A nanobody against a bacterial DM2 domain

A tryptophan sits on a helix of our target, a bacterial DM2 domain-containing protein, with a lysine roughly one turn to either side. Its broad ring and charged neighbors offer a binder two kinds of chemistry in one small space. The binder is a nanobody, and both chains are numbered sequentially, without an antibody numbering scheme. All structures and binding outcomes here are computed, not measured.

The target: MTTTPKKKNSAFMRPVQVSETLAEIVGAGPMPRTEVTKKLWDYIKKHKLQDPKNKRNINPDAKLAKALGSPQPIDMFKMTSKISQHLKEPTAAPAR

The starting nanobody: EVQLVESGGGLVQAGGSLRLSCVASGITLHNHPLAWYRQPPGNERDWVATIDGGDPDYADSVKGRFTVSRDNAKNTLYLQMNSLEPEDTATYYCWDLLYNIWGQGTLVTVSS

Co-folded model of the target and the binder:
Amino acid sequence: MTTTPKKKNSAFMRPVQVSETLAEIVGAGPMPRTEVTKKLWDYIKKHKLQDPKNKRNINPDAKLAKALGSPQPIDMFKMTSKISQHLKEPTAAPAR
Amino acid sequence: EVQLVESGGGLVQAGGSLRLSCVASGITLHNHPLAWYRQPPGNERDWVATIDGGDPDYADSVKGRFTVSRDNAKNTLYLQMNSLEPEDTATYYCWDLLYNIWGQGTLVTVSS
């Protein structure tokens, strides 16, 4: 197997750690950021969490609310950004 | 390398039309949930339109005037903007939800 790392502009493909809370939604890591986002979107579609009157908004269920830190409706871009903030490379953990 | 590049912005008179393009490289946009956002001068980025599957959705302020579409052969997302108003002046950004990436934006200025 090749072990040569990609340049930093391929960061989307580097596996990231997944918190226990987020793993209930997207599965255990490590996995690429794009896979986390794909599984998150798949979860949202499967559980019909988009607001049917305004599909840009997500109405979190209990698991997603726990991962987001709030049960409040949230714009899909802001949701994705919040989840992305929890995705760190294995050597850097957020202060909490 | 994955990039989104917007183009087609410029100065246009009120009542006019403009078509924005967002070309992707390093990924295909096929079946991705995609969106257009805009940032008016001095304001926060605001949602314009989303396309996911066969059903686009629009912000109320642009409904009936703007149309989002994609061309899979060109790996490009489009925003057709008709009946433009000065309030549509903003930098327009495309967004790929799955990759959570943005283009650098294209400026649209609407004046009489």

That tryptophan is target W41, and in the starting model it meets binder P33 in CDR1 and L97 in CDR3. The rest of CDR3 reaches target F12, T34, M76, F77 and T80, while CDR2 approaches K45 and K55. Mutations are always in the binder, and each mutant is compared with the baseline, the best design so far.

We begin with D57N and N100F. D57, in CDR2, lies against target K55, and N100, in CDR3, against target T80. Predicted binding is reduced, and the mutant cannot be placed reliably. Losing a charge beside lysine or adding a bulky ring could each be responsible.

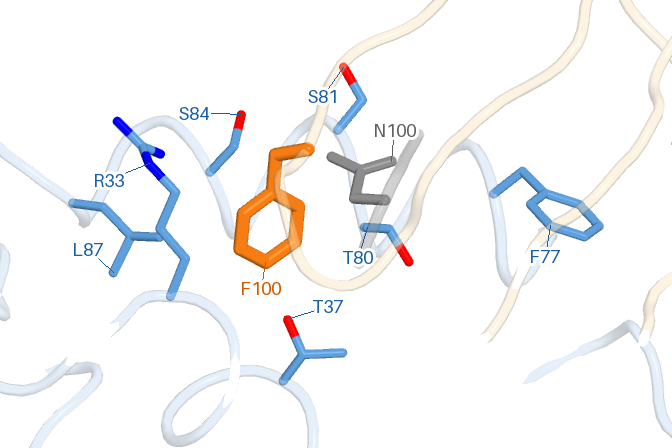
N100F near target F77, T80 and S84, with the old side chain gray, the new one orange and the target's residues blue. Here and below, any dashes link polar atoms that lie close in one sampled model; the text follows the consensus of the predictions, so the two can differ.

L98T changes a CDR3 leucine that only grazes target T34, T37 and K38. It is predicted to destabilize the complex. No dependable pose emerges, which suggests that even this lightly engaged position needs more nonpolar surface than threonine offers.

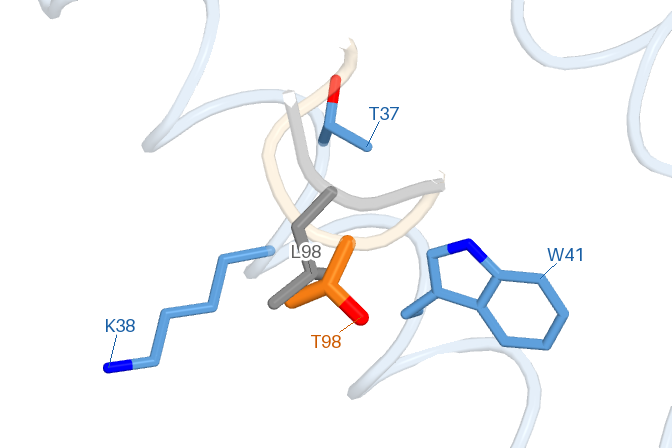
L98T beside target T37, K38 and W41.

Next come L97Y and N100K, replacing the leucine against target W41 and M76 and the asparagine against T80. The result is a predicted loss, with the binder's position uncertain. Tyrosine may crowd the leucine's space, or lysine may be unwelcome on an already positive target.

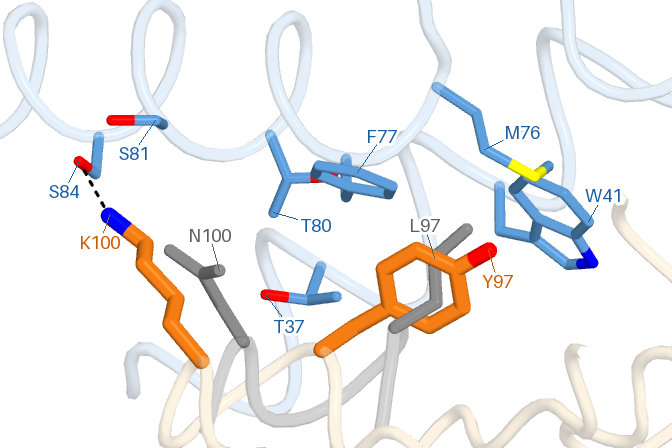
L97Y and N100K with target W41, M76 and T80.

D52, in CDR2, forms a salt bridge with target K45. With D52V, predicted binding is weaker. The model finds no convincing arrangement, plausibly because valine has nothing to offer the lysine's charge.

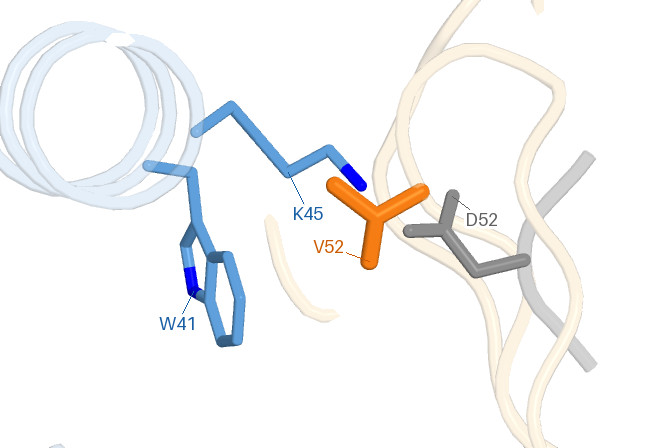
D52V beside target W41 and K45.

N100K and I101L alter adjacent CDR3 residues, which touch target T80 and F12 respectively. Together they are predicted to destabilize the complex, and the pose is unresolved. Both mutants carrying K100 fare poorly, but each has another mutation, so lysine is only a suspect.

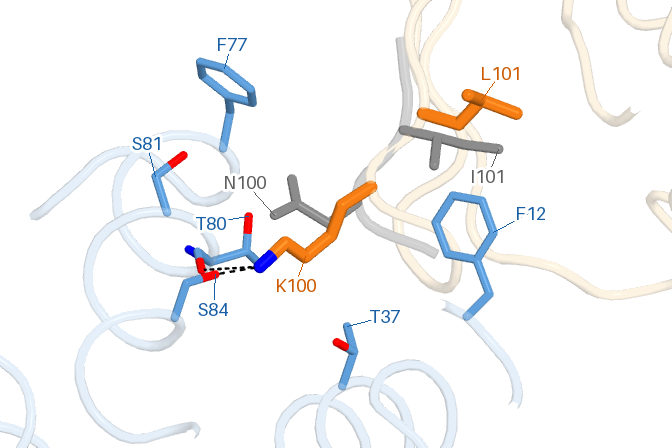
N100K and I101L near target T80 and F12.

D52N swaps the aspartate paired with target K45 for an amide. Predicted binding is reduced, again without a trustworthy pose. Asparagine keeps the size and can still hydrogen bond, so, taken with valine, it points to the negative charge as what matters.

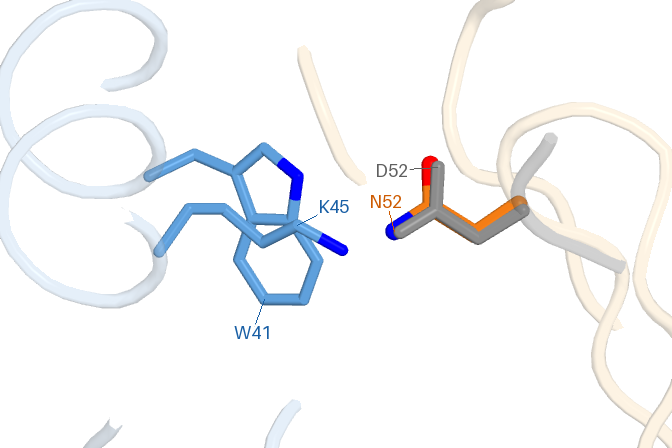
D52N laid onto the baseline's pose, with target W41 and K45.

Now take L97I and N100D, at the leucine touching target W41 and M76 and the asparagine touching T80. Predicted binding is essentially unchanged. I97 and D100 keep those same partners, as might be expected from residues so close in size to the originals. The starting design remains the baseline.

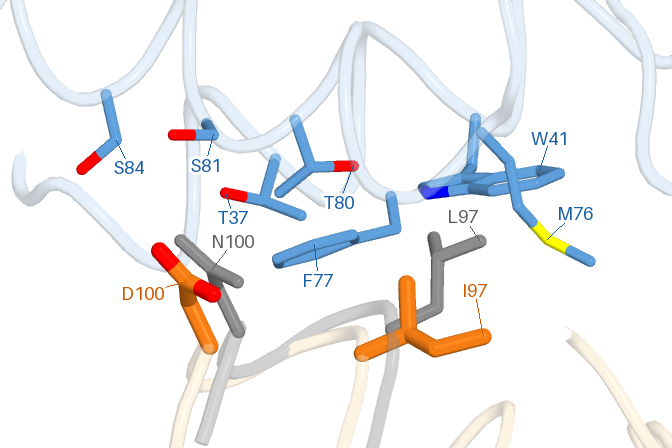
L97I and N100D with target W41, M76 and T80.

W95V replaces a CDR3 tryptophan that spans target M76, F77 and T80. We get a predicted loss and no settled placement. Valine is hydrophobic too, but probably much too small to cover the patch.

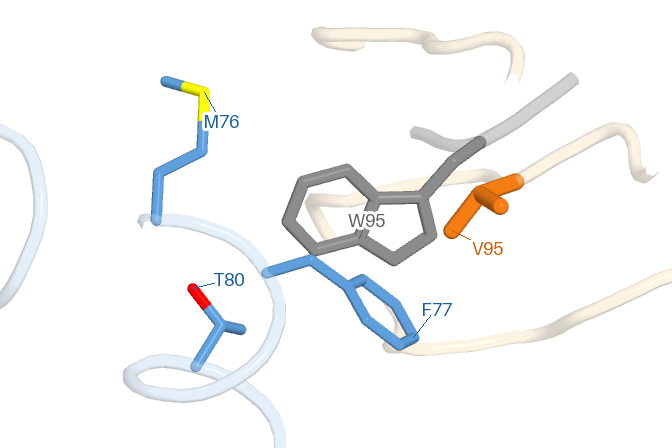
W95V facing target M76, F77 and T80.

L97P comes with Y99H. The leucine meets target W41 and M76, while the tyrosine, also in CDR3, rests against target F12 and T34. Predicted binding is weaker, and the geometry is in doubt. Proline constrains the backbone and histidine is a smaller, more polar ring; either could disturb the loop's fit.

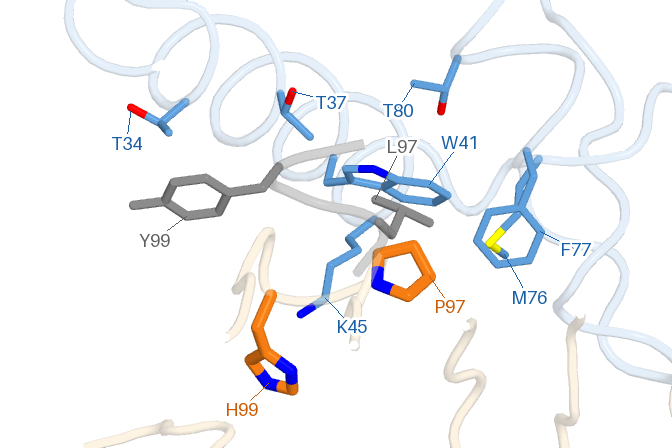
L97P and Y99H near target T34, W41 and M76.

In H32R with D57S, the CDR1 histidine has no consistent partner, and the aspartate lies against target K55. Predicted binding is improved, and this mutant becomes the baseline. R32 also lacks a steady contact, and S57 just brushes K55. In the framework, binder V2 gains contact with target N9, and binder D46 forms a salt bridge with target R56. The binder may have settled slightly differently, but neither mutation can be credited alone.

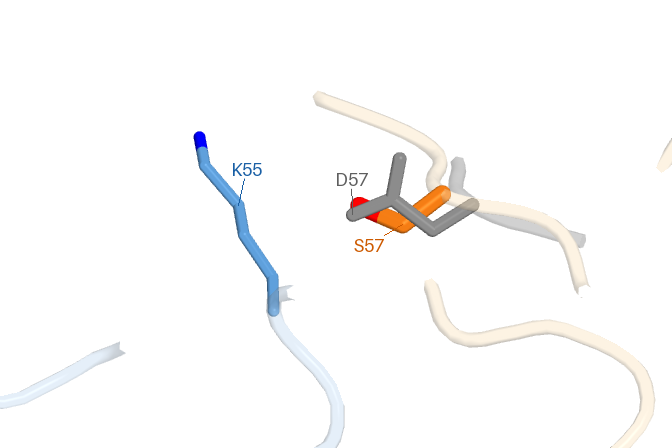
D57S beside target K55.

From there we test S57G and L97K. The serine skims target K55, and the leucine now touches target T37 and W41. The predicted loss is large, and no credible pose remains. Burying a charge in a nonpolar contact is a likely cost, though glycine may also loosen CDR2.

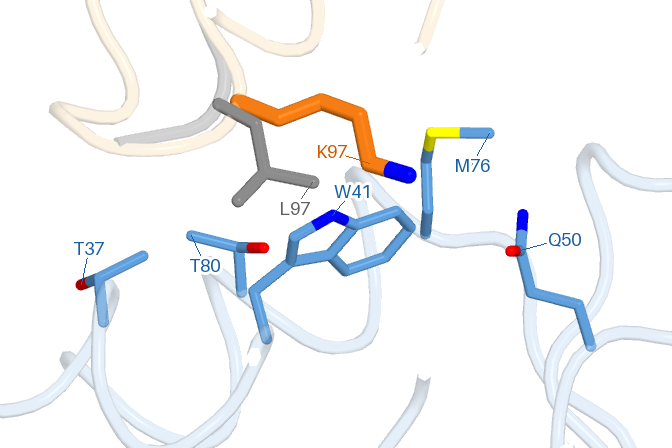
L97K laid onto the baseline's pose, near target T37, W41 and M76.

L34N and N100D pair a CDR1 leucine that makes no regular target contact with the asparagine on target T80. They are predicted to stabilize the complex, and both are carried forward. N34 still has no steady partner, D100 stays on T80, and the bridge from binder D46 to target R56 disappears. These contacts do not explain the gain.

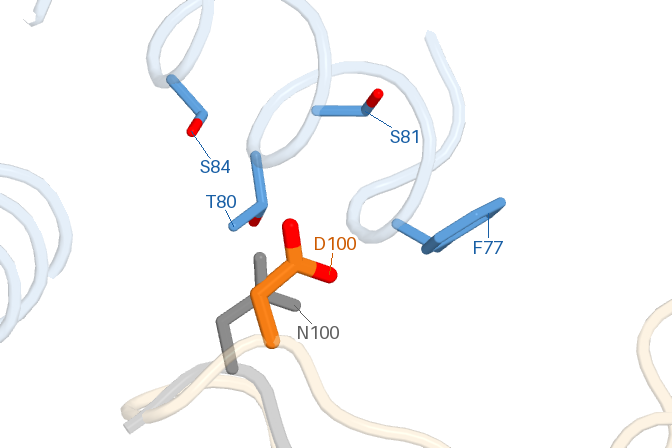
N100D near target F77, T80, S81 and S84.

P33T and D100N change the proline against target W41 and return the residue on T80 to asparagine. Predicted binding holds about level, so the baseline stays. T33 has no lasting contact, while N100 keeps T80. Binder L97 loses target T37, and binder W95 regains T80, a contact that had lapsed along the way. Small effects may be canceling.

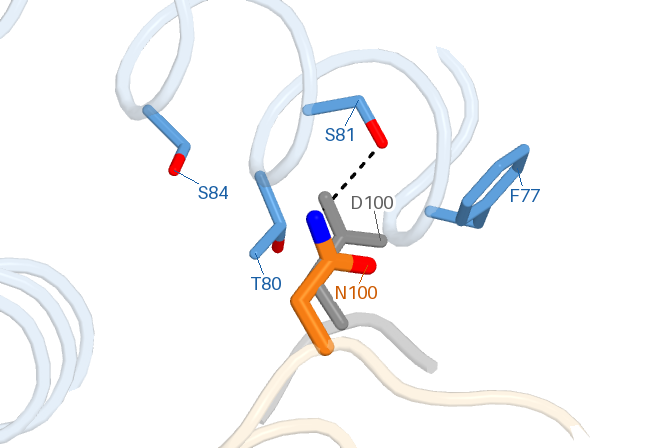
D100N near target F77, T80, S81 and S84.

L98I alters a leucine that by now sits fully against target T34, T37 and K38. Here we see a predicted gain, and the mutant becomes the baseline. I98 keeps all those partners, and binder W95 picks up target T80. Isoleucine's shape may seat the loop better. Threonine also branches near the backbone and did poorly in the starting design, so nonpolar bulk seems to matter as well.

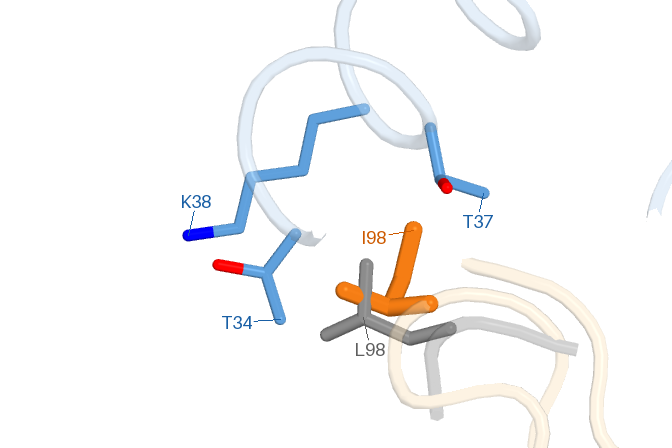
L98I against target T34, T37 and K38.

Y99R replaces the ring lying on target F12 and T34. Predicted binding is much weaker, and the model cannot settle on a pose. A flexible, charged side chain is presumably a poor partner for phenylalanine here.

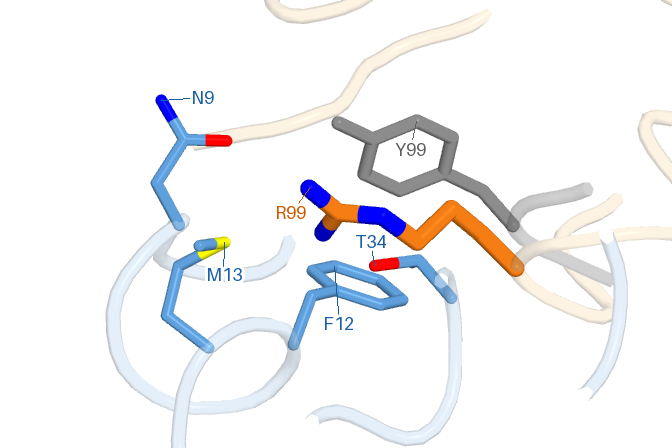
Y99R laid onto the baseline's pose, near target N9, F12 and T34.

Y99M puts methionine in place of that same tyrosine on target F12 and T34. Predicted binding is sharply reduced. M99 still reaches both, but binder W95 loses target T80, and a salt bridge that the baseline has acquired between binder R32 and target D42 is gone. Hydrophobicity alone seems insufficient; the rigid ring may brace the wider interface.

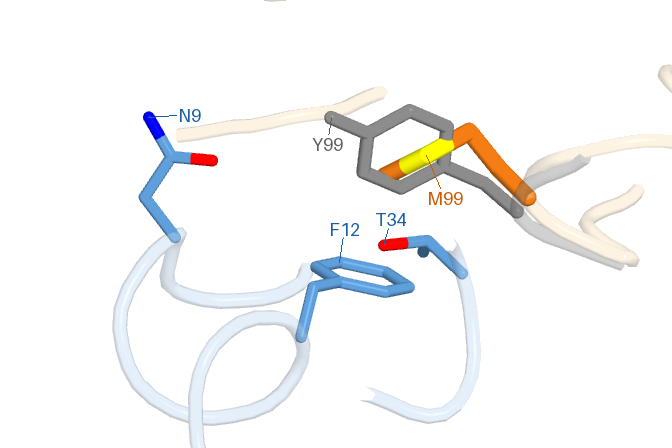
Y99M near target N9, F12 and T34.

L97E and Y99F change the leucine on target T37 and W41 and the tyrosine on F12 and T34. The pair is predicted to destabilize the complex severely, leaving its arrangement unclear. A charge against W41 is the more obvious problem, but we cannot rule out a role for the missing tyrosine hydroxyl.

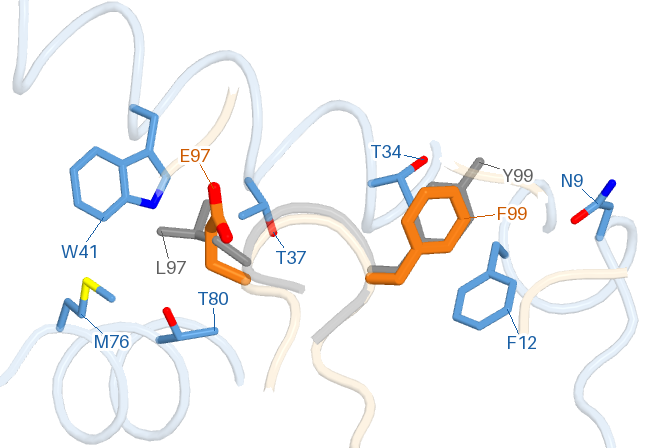
L97E and Y99F with target F12, T34, T37 and W41.

P33V and D52L replace residues that both now touch target W41, the aspartate also pairing with K45. The outcome is a large predicted loss, with no reliable placement. Leucine cannot make the salt bridge, which fits the earlier mutants at 52, although V33 may contribute.

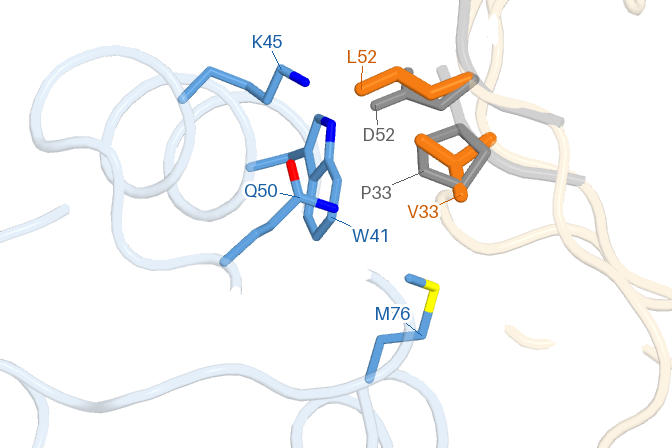
P33V and D52L laid onto the baseline's pose, near target W41 and K45.

The best design overall carries H32R, L34N, D57S, L98I and N100D. Its predicted binding is far stronger than at the start, with moderate confidence in the modelled interface.

Its sequence: EVQLVESGGGLVQAGGSLRLSCVASGITLHNRPNAWYRQPPGNERDWVATIDGGDPSYADSVKGRFTVSRDNAKNTLYLQMNSLEPEDTATYYCWDLIYDIWGQGTLVTVSS

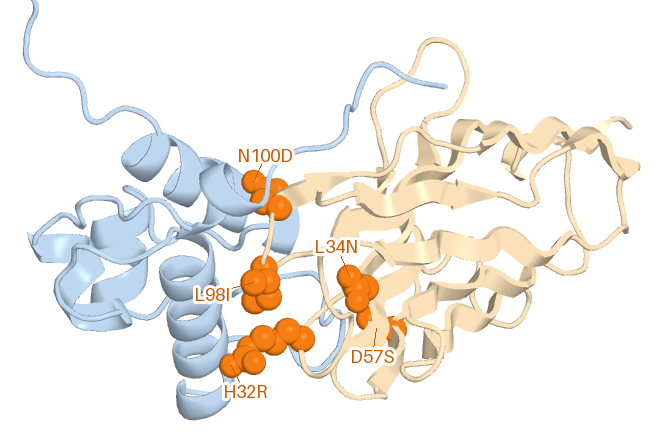
The whole final complex, with the target pale blue, the binder pale orange and side chains that differ from the start as orange spheres.

So what does this target want? The predictions favor a nonpolar CDR3 across its helices: tryptophan at binder 95 over target M76, F77 and T80, leucine or possibly isoleucine at 97 against W41, isoleucine at 98 along T34, T37 and K38, and tyrosine at 99 on F12. At binder 100, aspartate and asparagine both appear acceptable against target T80.

Around that core, they favor aspartate at binder 52, paired with target K45. The final model also links binder R32 to target D42 and binder D55 to target K55. The framework joins in, with binder Y37 and W102 on target F77, Y37 hydrogen bonding to D75, and the binder's N-terminus along target K6, K7 and N9, though none of these contacts is tested by a single mutation.

The clearest things to avoid, by these predictions, are removing the charge at binder 52, shrinking 95, making 98 small and polar, and giving up the ring at 99. Charges at 97, and lysine or phenylalanine at 100, also look unfavorable, though that evidence comes only from paired mutations.